# Editing an antibody Fv against an archaeal HEPN domain protein

Target, a HEPN domain-containing protein from Candidatus Bathyarchaeota archaeon: MSEAKPSGDDYLFEIAVFLATSALNCMDEPHLYGPFRLLDALSKIVDLPKYAPCLKEDPFLQRIKAIVDEKKFLIMYNVEEFRRAIDEVVKMLAKELKRRYLETSDKEK

Starting Fv: VH: QVQLQQSGPGLVKPSGTLSLTCAVSGASSYGNQIRSWVRQSPGRGLEWIGGILDSDNIAYSPSLKSRVTMSVDQPKNQFSLHLTSVTAADTAVYYCARRRKYGTYWGQGTLVTVSS VL: DIQLTQSPSSLSVSVGDRVTITCRASQAIYKDLAWYQQKPGKAPKLLLYAADKLASGVPSRFSGSGSGTDFTLTISSLQPEDFATYYCQHDLLALFFGGGTKVEIK

In silico complex, binder last:
């Protein structure tokens, strides 16, 4: 049996399909499915370099993916812990985004 | 109309493997849907066994996680349950269930008896 | 874990009675609660979803209310075909059920 990976273009197309169908289905699903599917999308985006060799893996995003893949299932057991896990991811991303912006600004000087 | 038809043996020996299949008709095999197995025994009521959102999002009941696997045959629009190392405590009516939106469609149920 | 506690576990009632069954979740679940009816030897049948929305083909004597942790199923005037066991269910990724309420003829 072949185990060939999709190309980077194919993988990107699959993410687009996932996002569009998730948006449509969330119209008629419980509202917590929205955050769950968005975390899935984030995890899929972090994997893009595995299918597009011109992209380099980002160690920070790999840490985000590890948190997301584990913590998304809290939706089944503890809604408040699920909320806190999302809040943690958002804060980590915001802090790292600010760090990268300041680093870029220093280099332009 | 969506219909779920279950198949599989109703008698399983202790320490063996319980295997059931659910065939879905009247609905697409593709798209967002949750495929689940639930069981019901006289003293314990309805117990969720596990659910499949997609190949990357499978969740199992913590009490059964070490013994259960579930899978989907997308082209046949079928999904399956395998529960290993069964004991008398696993005797129950097993239901498959499918949810695409609010609410859930159920199979007819299969009584599985674990007995020598 | 999310646990659902139904009350009462059984009711002895007459045709025409108003029946009220409660379901309490161990944590807030918004309106992600369904109600099912089950008769012996049959699969559960969906009555209500999203706490208060009536499933297709279900008579209007069935109604639901609640959000957060406390939910109620009401049968306004019990009919002979309504003698059954009723389950609440947290209807999300996992299917967590209450212990059931058996509604029996008095």

The site was largely helical. Target L32, Y33, F36, F73, I75, M76 and Y77 offered a hydrophobic surface to CDR-L3 and CDR-H2. Target D28, E29 and P30 faced CDR-H3, while target D40 and K72 provided polar partners for CDR-H2.

Residues are numbered sequentially along each chain, not by an antibody scheme. All structures and binding effects here were computed, not measured.

## Round 1: CDR-H3

Heavy-chain K101R/Y102R left predicted binding about the same and was not kept. Heavy-chain R101 preserved the salt bridge to target D28. Heavy-chain R102 added another, but gave up the tyrosine's packing on target D28, E29 and P30 and its hydrogen bond to the E29 backbone. The added charge may have offset those losses.

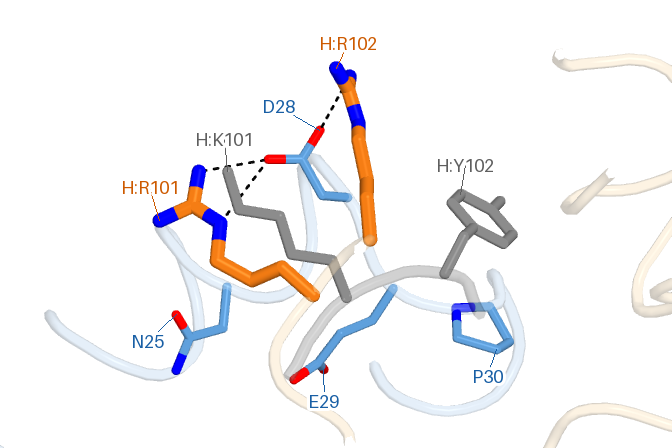
Heavy-chain K101R/Y102R near target D28, E29 and P30, with old side chains gray, new ones orange and target residues blue. Here and below, any dashes link polar atoms that lie close in one sampled model; the description keeps to bonds found in a majority of the models.

## Round 2: CDR-H2

Heavy-chain L53R/A59T was predicted to weaken binding greatly. The leucine had rested on target F36, and the alanine on target F73 and M76. The variant could not be placed reliably, but a charge and a hydroxyl plausibly suited these nonpolar surfaces poorly.

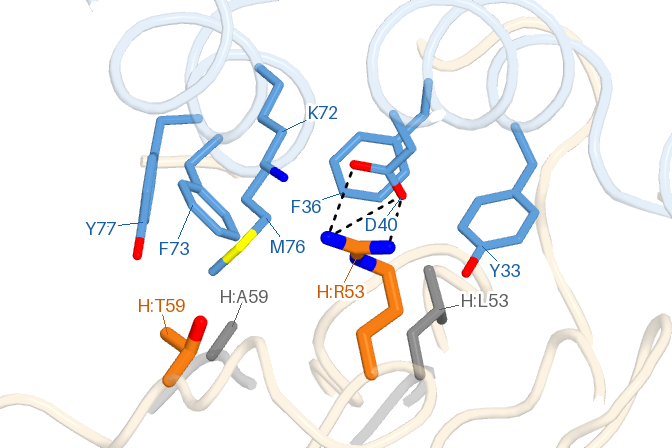
Heavy-chain L53R/A59T near target F36, F73 and M76.

## Round 3: CDR-L3

For light-chain D91N/L93Q, the predicted effect was strongly negative, and the binding geometry became uncertain. Light-chain D91 had only grazed target P30, whereas light-chain L93 had nestled against target F36, F73 and M76. Putting a polar amide into that hydrophobic cluster seemed the likelier problem.

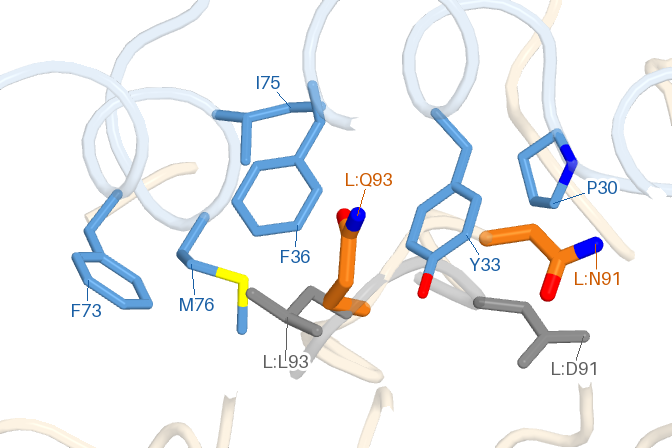
Light-chain D91N/L93Q near target P30, F36, F73 and M76.

## Round 4: CDR-H2 and CDR-L3

With heavy-chain L53M and light-chain L93D, the Fv was far less likely to bind, by the model, and had no dependable pose. Both leucines had contacted target F36. Methionine conserved hydrophobic character, but aspartate risked burying a charge beside target F73 and M76, consistent with round 3.

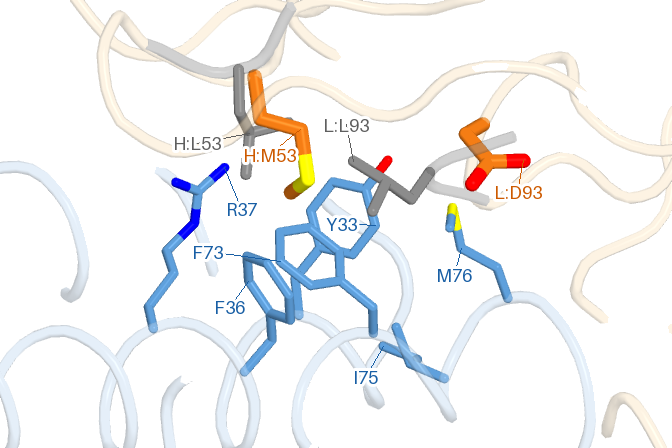
Heavy-chain L53M and light-chain L93D, laid onto the earlier design's pose, near target F36, F73 and M76.

## Round 5: CDR-H2 and CDR-L1

Heavy-chain I58M with light-chain Y30L had a large negative predicted effect. The isoleucine had scarcely reached target F73, while the tyrosine had lain against target H31, L32 and V79. Leucine may have covered that patch less well, though no reliable complex was available to check.

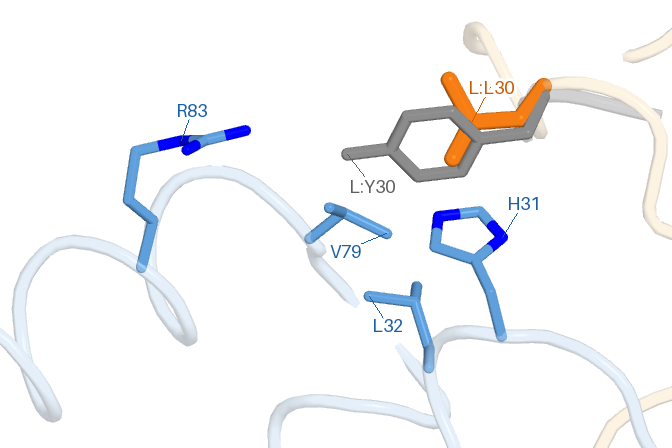
Light-chain Y30L near target H31, L32 and V79.

## Round 6: CDR-H2 and CDR-H3

Heavy-chain A59T/Y102K was predicted to weaken binding sharply, leaving the pose unresolved. The edits removed the ring beside target P30 and enlarged the residue facing target F73 and M76. Round 1 had tolerated a cation at heavy-chain 102, so suspicion fell on the threonine, shared with round 2.

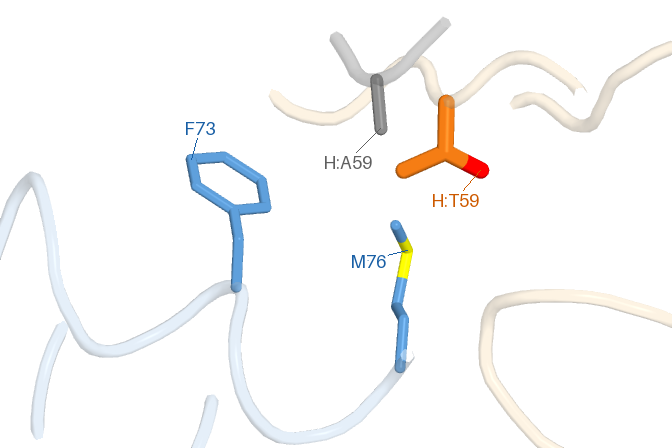
Heavy-chain A59T near target F73 and M76.

## Round 7: CDR-H3 and CDR-L1

Heavy-chain Y102M with light-chain Y30F made binding less likely, by the model. Methionine offered neither the tyrosine's hydrogen bond to target E29 nor a compensating charge. Phenylalanine retained a ring for target H31, L32 and V79, dropping only the hydroxyl. Without a trustworthy pose, the cause stayed open.

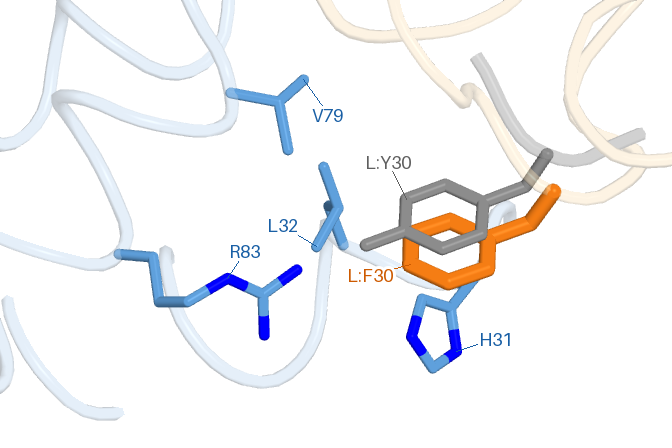
Light-chain Y30F near target H31, L32 and V79.

## Round 8: CDR-H2 and CDR-L3

The predicted effect of heavy-chain D56N with light-chain F96W was negative. The aspartate had made no consistent target contact, and the phenylalanine had leaned on target M76 and Y77. The variant's placement was uncertain, and the old contacts did not explain the decline.

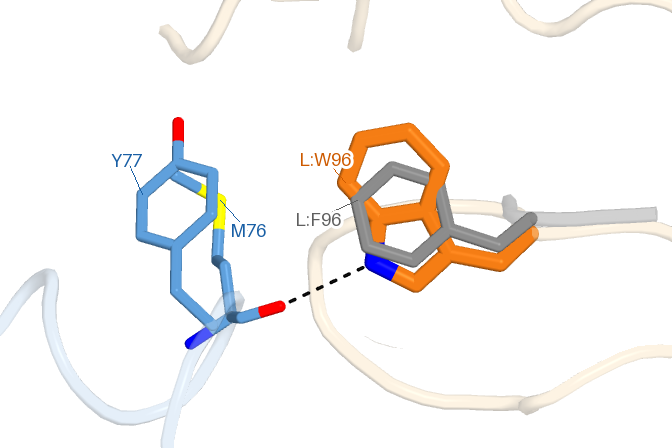
Light-chain F96W near target M76 and Y77.

## Round 9: CDR-H1 and CDR-H2

Heavy-chain N32D/I58T was predicted to weaken binding and yielded no credible pose. The asparagine had sat against target N25 and R37, while the isoleucine was peripheral. Aspartate might have paired with target R37, but it also brought negative charge toward a region containing target E29.

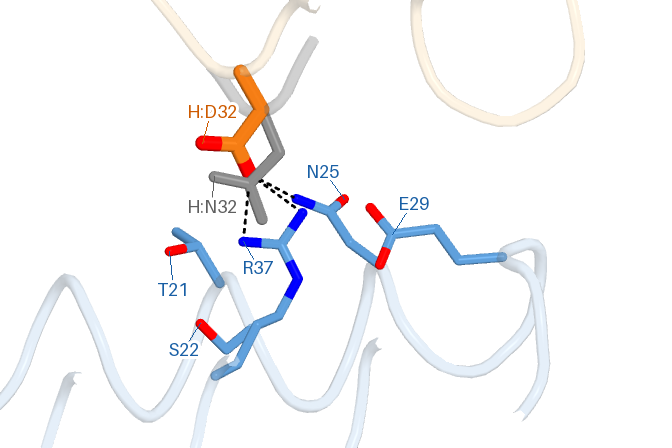
Heavy-chain N32D near target N25, E29 and R37.

## Round 10: CDR-H1 and CDR-H3

Heavy-chain I34R/R100Y was predicted to strengthen binding and became the best design so far. Heavy-chain R100 had only brushed target N25 and E29, whereas the tyrosine lay against N25 and hydrogen-bonded to it. Heavy-chain R34 largely gave up the isoleucine's contact with target Y33.

Nearby, heavy-chain N32 gained a hydrogen bond to target S22, and heavy-chain K101 reached target N25 and E29. A closer fit along this polar edge may explain the gain, although neither edit was tested alone.

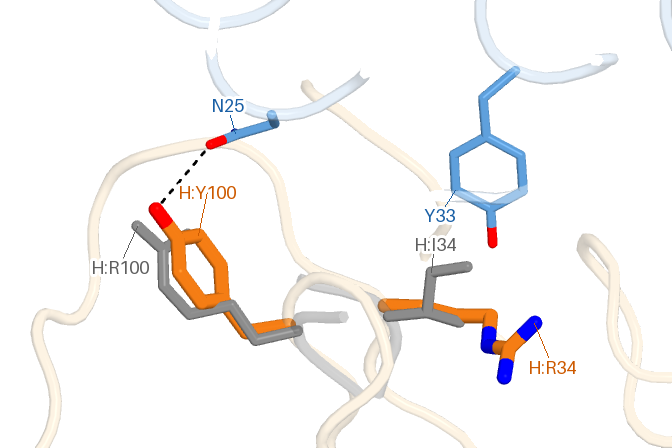
Heavy-chain I34R/R100Y near target N25 and Y33.

## Round 11: CDR-H2 and CDR-H3

Heavy-chain N57Y/R99L was far less likely to bind than the round 10 design, by the model. The asparagine had hydrogen-bonded to both target D40 and K72; tyrosine touched both but bonded only to K72. Heavy-chain L99 lost the arginine's packing on target P30 and hydrogen bond to target Y33. A new salt bridge from heavy-chain R34 to target E29 apparently could not compensate.

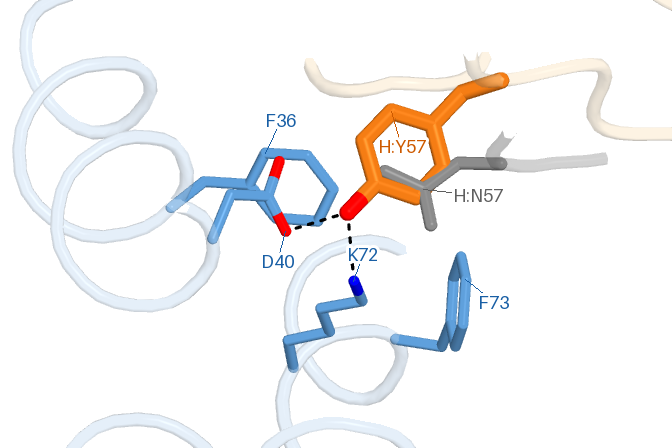
Heavy-chain N57Y near target D40, K72 and F73.

## Round 12: CDR-H3 and CDR-L1

Heavy-chain Y100R with light-chain D32I had a strongly negative predicted effect, with no well-defined complex. The reversion removed the tyrosine that had engaged target N25. The other edit put a branched hydrocarbon where aspartate had skimmed target P30 and L32. Either could have contributed.

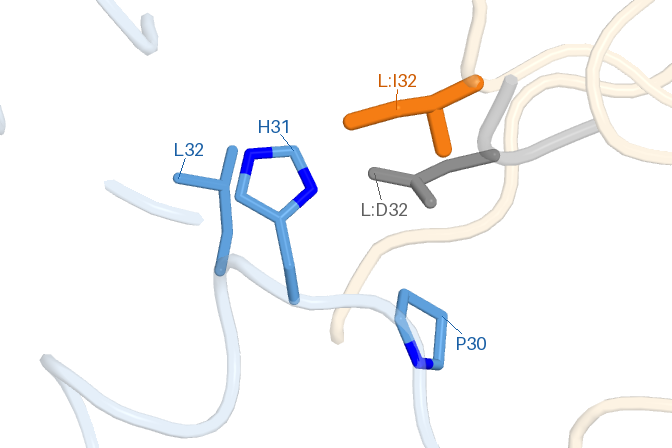
Light-chain D32I near target P30, H31 and L32.

## Round 13: CDR-H3 and CDR-L3

Heavy-chain Y102H with light-chain L92P was predicted to weaken binding severely. Histidine still met target D28 but no longer reached E29 or P30. Proline kept the backbone hydrogen bond to target Y33, yet lost the leucine's packing against target P30, L32, Y33 and I75. Heavy-chain R99 also let go of target P30 and Y33, suggesting that the centre of the interface had loosened.

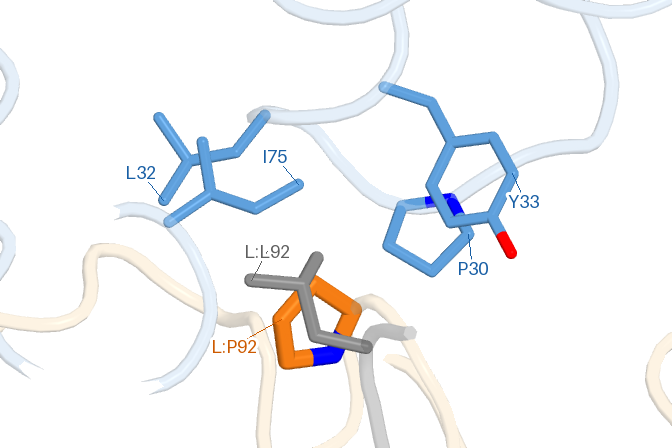
Light-chain L92P near target P30, L32, Y33 and I75.

## Round 14: CDR-H2

For heavy-chain N57Q/A59I, the predicted effect was negative. The longer glutamine held the hydrogen bond to target K72 but missed target D40. Isoleucine added contact with target F73 alongside M76, while heavy-chain Y100 disengaged from target N25. The extra nonpolar contact seemingly did not repay the lost hydrogen bonds.

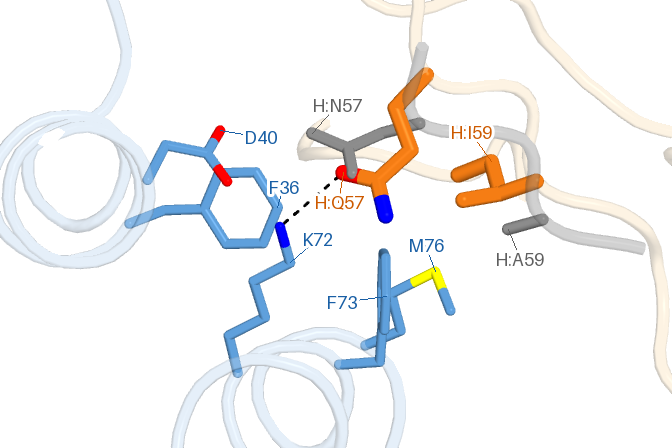
Heavy-chain N57Q/A59I near target D40, K72, F73 and M76.

## Round 15: CDR-H1 and CDR-H3

Heavy-chain R34L/K101R made the Fv more likely to bind, by the model, and was carried forward as the best design so far. Like the arginine it replaced, heavy-chain L34 hardly met target Y33. Heavy-chain R101 retained the salt bridge to target D28 but lost the lysine's contacts with N25 and E29.

The new contacts arose elsewhere: heavy-chain L53 settled on target Y33 and F36 instead of F73, and heavy-chain N57 reached F36. Removing a charge near this aromatic surface may have helped CDR-H2 seat, but the benefit could not be assigned to one edit.

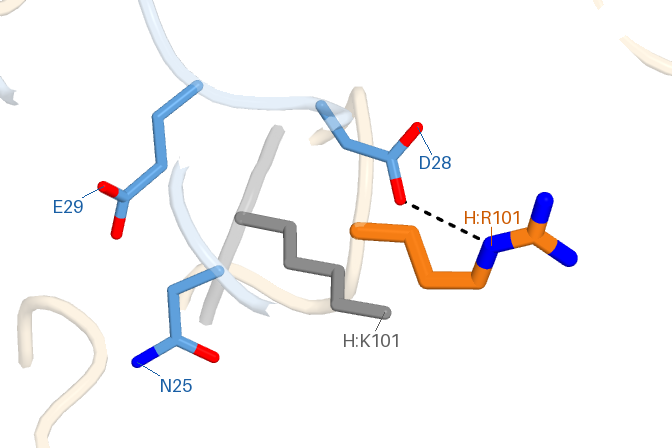
Heavy-chain K101R near target N25, D28 and E29.

## Round 16: CDR-H2 and CDR-L3

Relative to the round 15 design, heavy-chain N57Q with light-chain L92F was predicted to weaken binding. Phenylalanine maintained contact with target L32, Y33 and I75, adding P30 and a backbone hydrogen bond to Y33. Glutamine shifted from target F36 to F73 and again lost the hydrogen bond to target D40. That loss, shared with rounds 11 and 14, was a plausible cause.

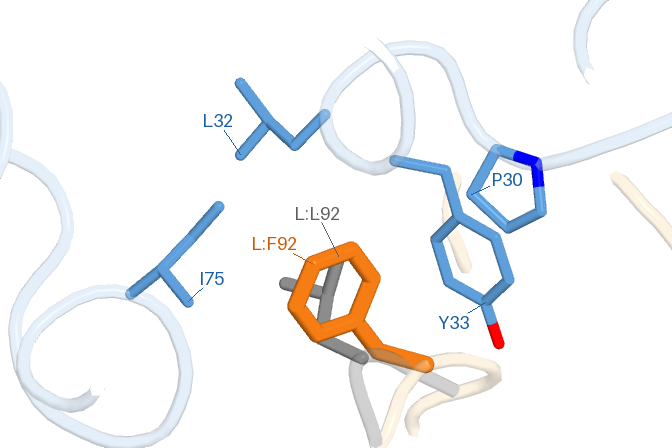
Light-chain L92F near target P30, L32, Y33 and I75.

## Round 17: CDR-L3

Light-chain H90F/F96W had an essentially neutral predicted effect and was not adopted. Light-chain 90 stayed marginal, moving from target P30 toward I75 and M76. Tryptophan traded packing on target M76 for a hydrogen bond to its backbone and contact with target Y77. The larger ring thus appeared tolerable here, so it may not have caused the decline in round 8.

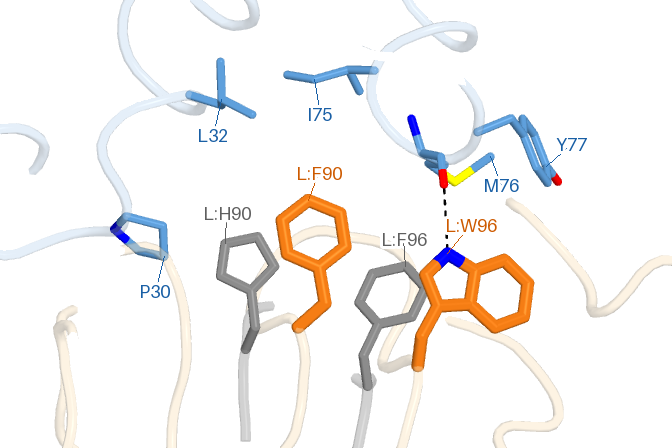
Light-chain H90F/F96W near target I75, M76 and Y77.

## The resulting design

The round 15 design was best overall: VH: QVQLQQSGPGLVKPSGTLSLTCAVSGASSYGNQLRSWVRQSPGRGLEWIGGILDSDNIAYSPSLKSRVTMSVDQPKNQFSLHLTSVTAADTAVYYCARRYRYGTYWGQGTLVTVSS VL: DIQLTQSPSSLSVSVGDRVTITCRASQAIYKDLAWYQQKPGKAPKLLLYAADKLASGVPSRFSGSGSGTDFTLTISSLQPEDFATYYCQHDLLALFFGGGTKVEIK

It differed from the start by heavy-chain I34L/R100Y/K101R and was predicted to bind much more strongly, with a moderately confident interface. The contact between heavy-chain Y100 and target N25 did not persist in the final model, where heavy-chain Q33 hydrogen-bonded to N25.

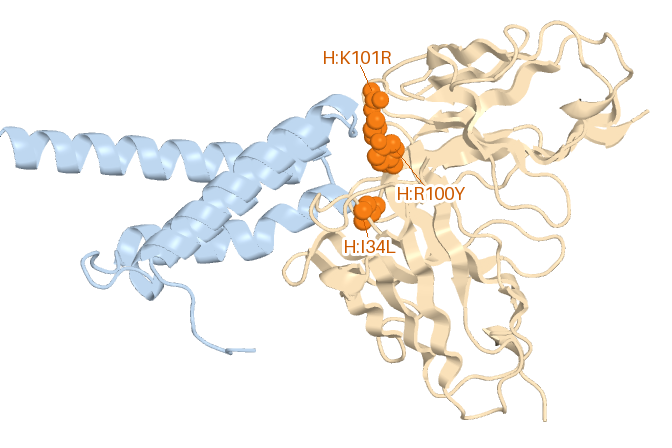
The final complex, with the target pale blue, the binder pale orange and side chains that differ from the start as orange spheres.

## What this target wants from a binder

Because edits came in pairs, these preferences are inferences. The predictions favored hydrophobic cover for target L32, Y33, F36, F73, I75 and M76, supplied by leucines at light-chain 92 and 93 and heavy-chain 53. They also favored a small alanine at heavy-chain 59, tyrosine at light-chain 30 against target H31 and L32, and an aromatic ring at light-chain 96.

Around this core, they favored asparagine at heavy-chain 57 to bridge target D40 and K72, arginine at heavy-chain 99 beside target P30, and a cation at heavy-chain 101 for target D28. Tyrosine at heavy-chain 100 and leucine at heavy-chain 34 each accompanied a predicted gain. Heavy-chain 102 fared best as tyrosine or arginine.

The predictions argued against polar or charged residues at light-chain 93, proline at light-chain 92, branched residues at heavy-chain 59, and longer side chains at heavy-chain 57 that gave up the hydrogen bond to target D40.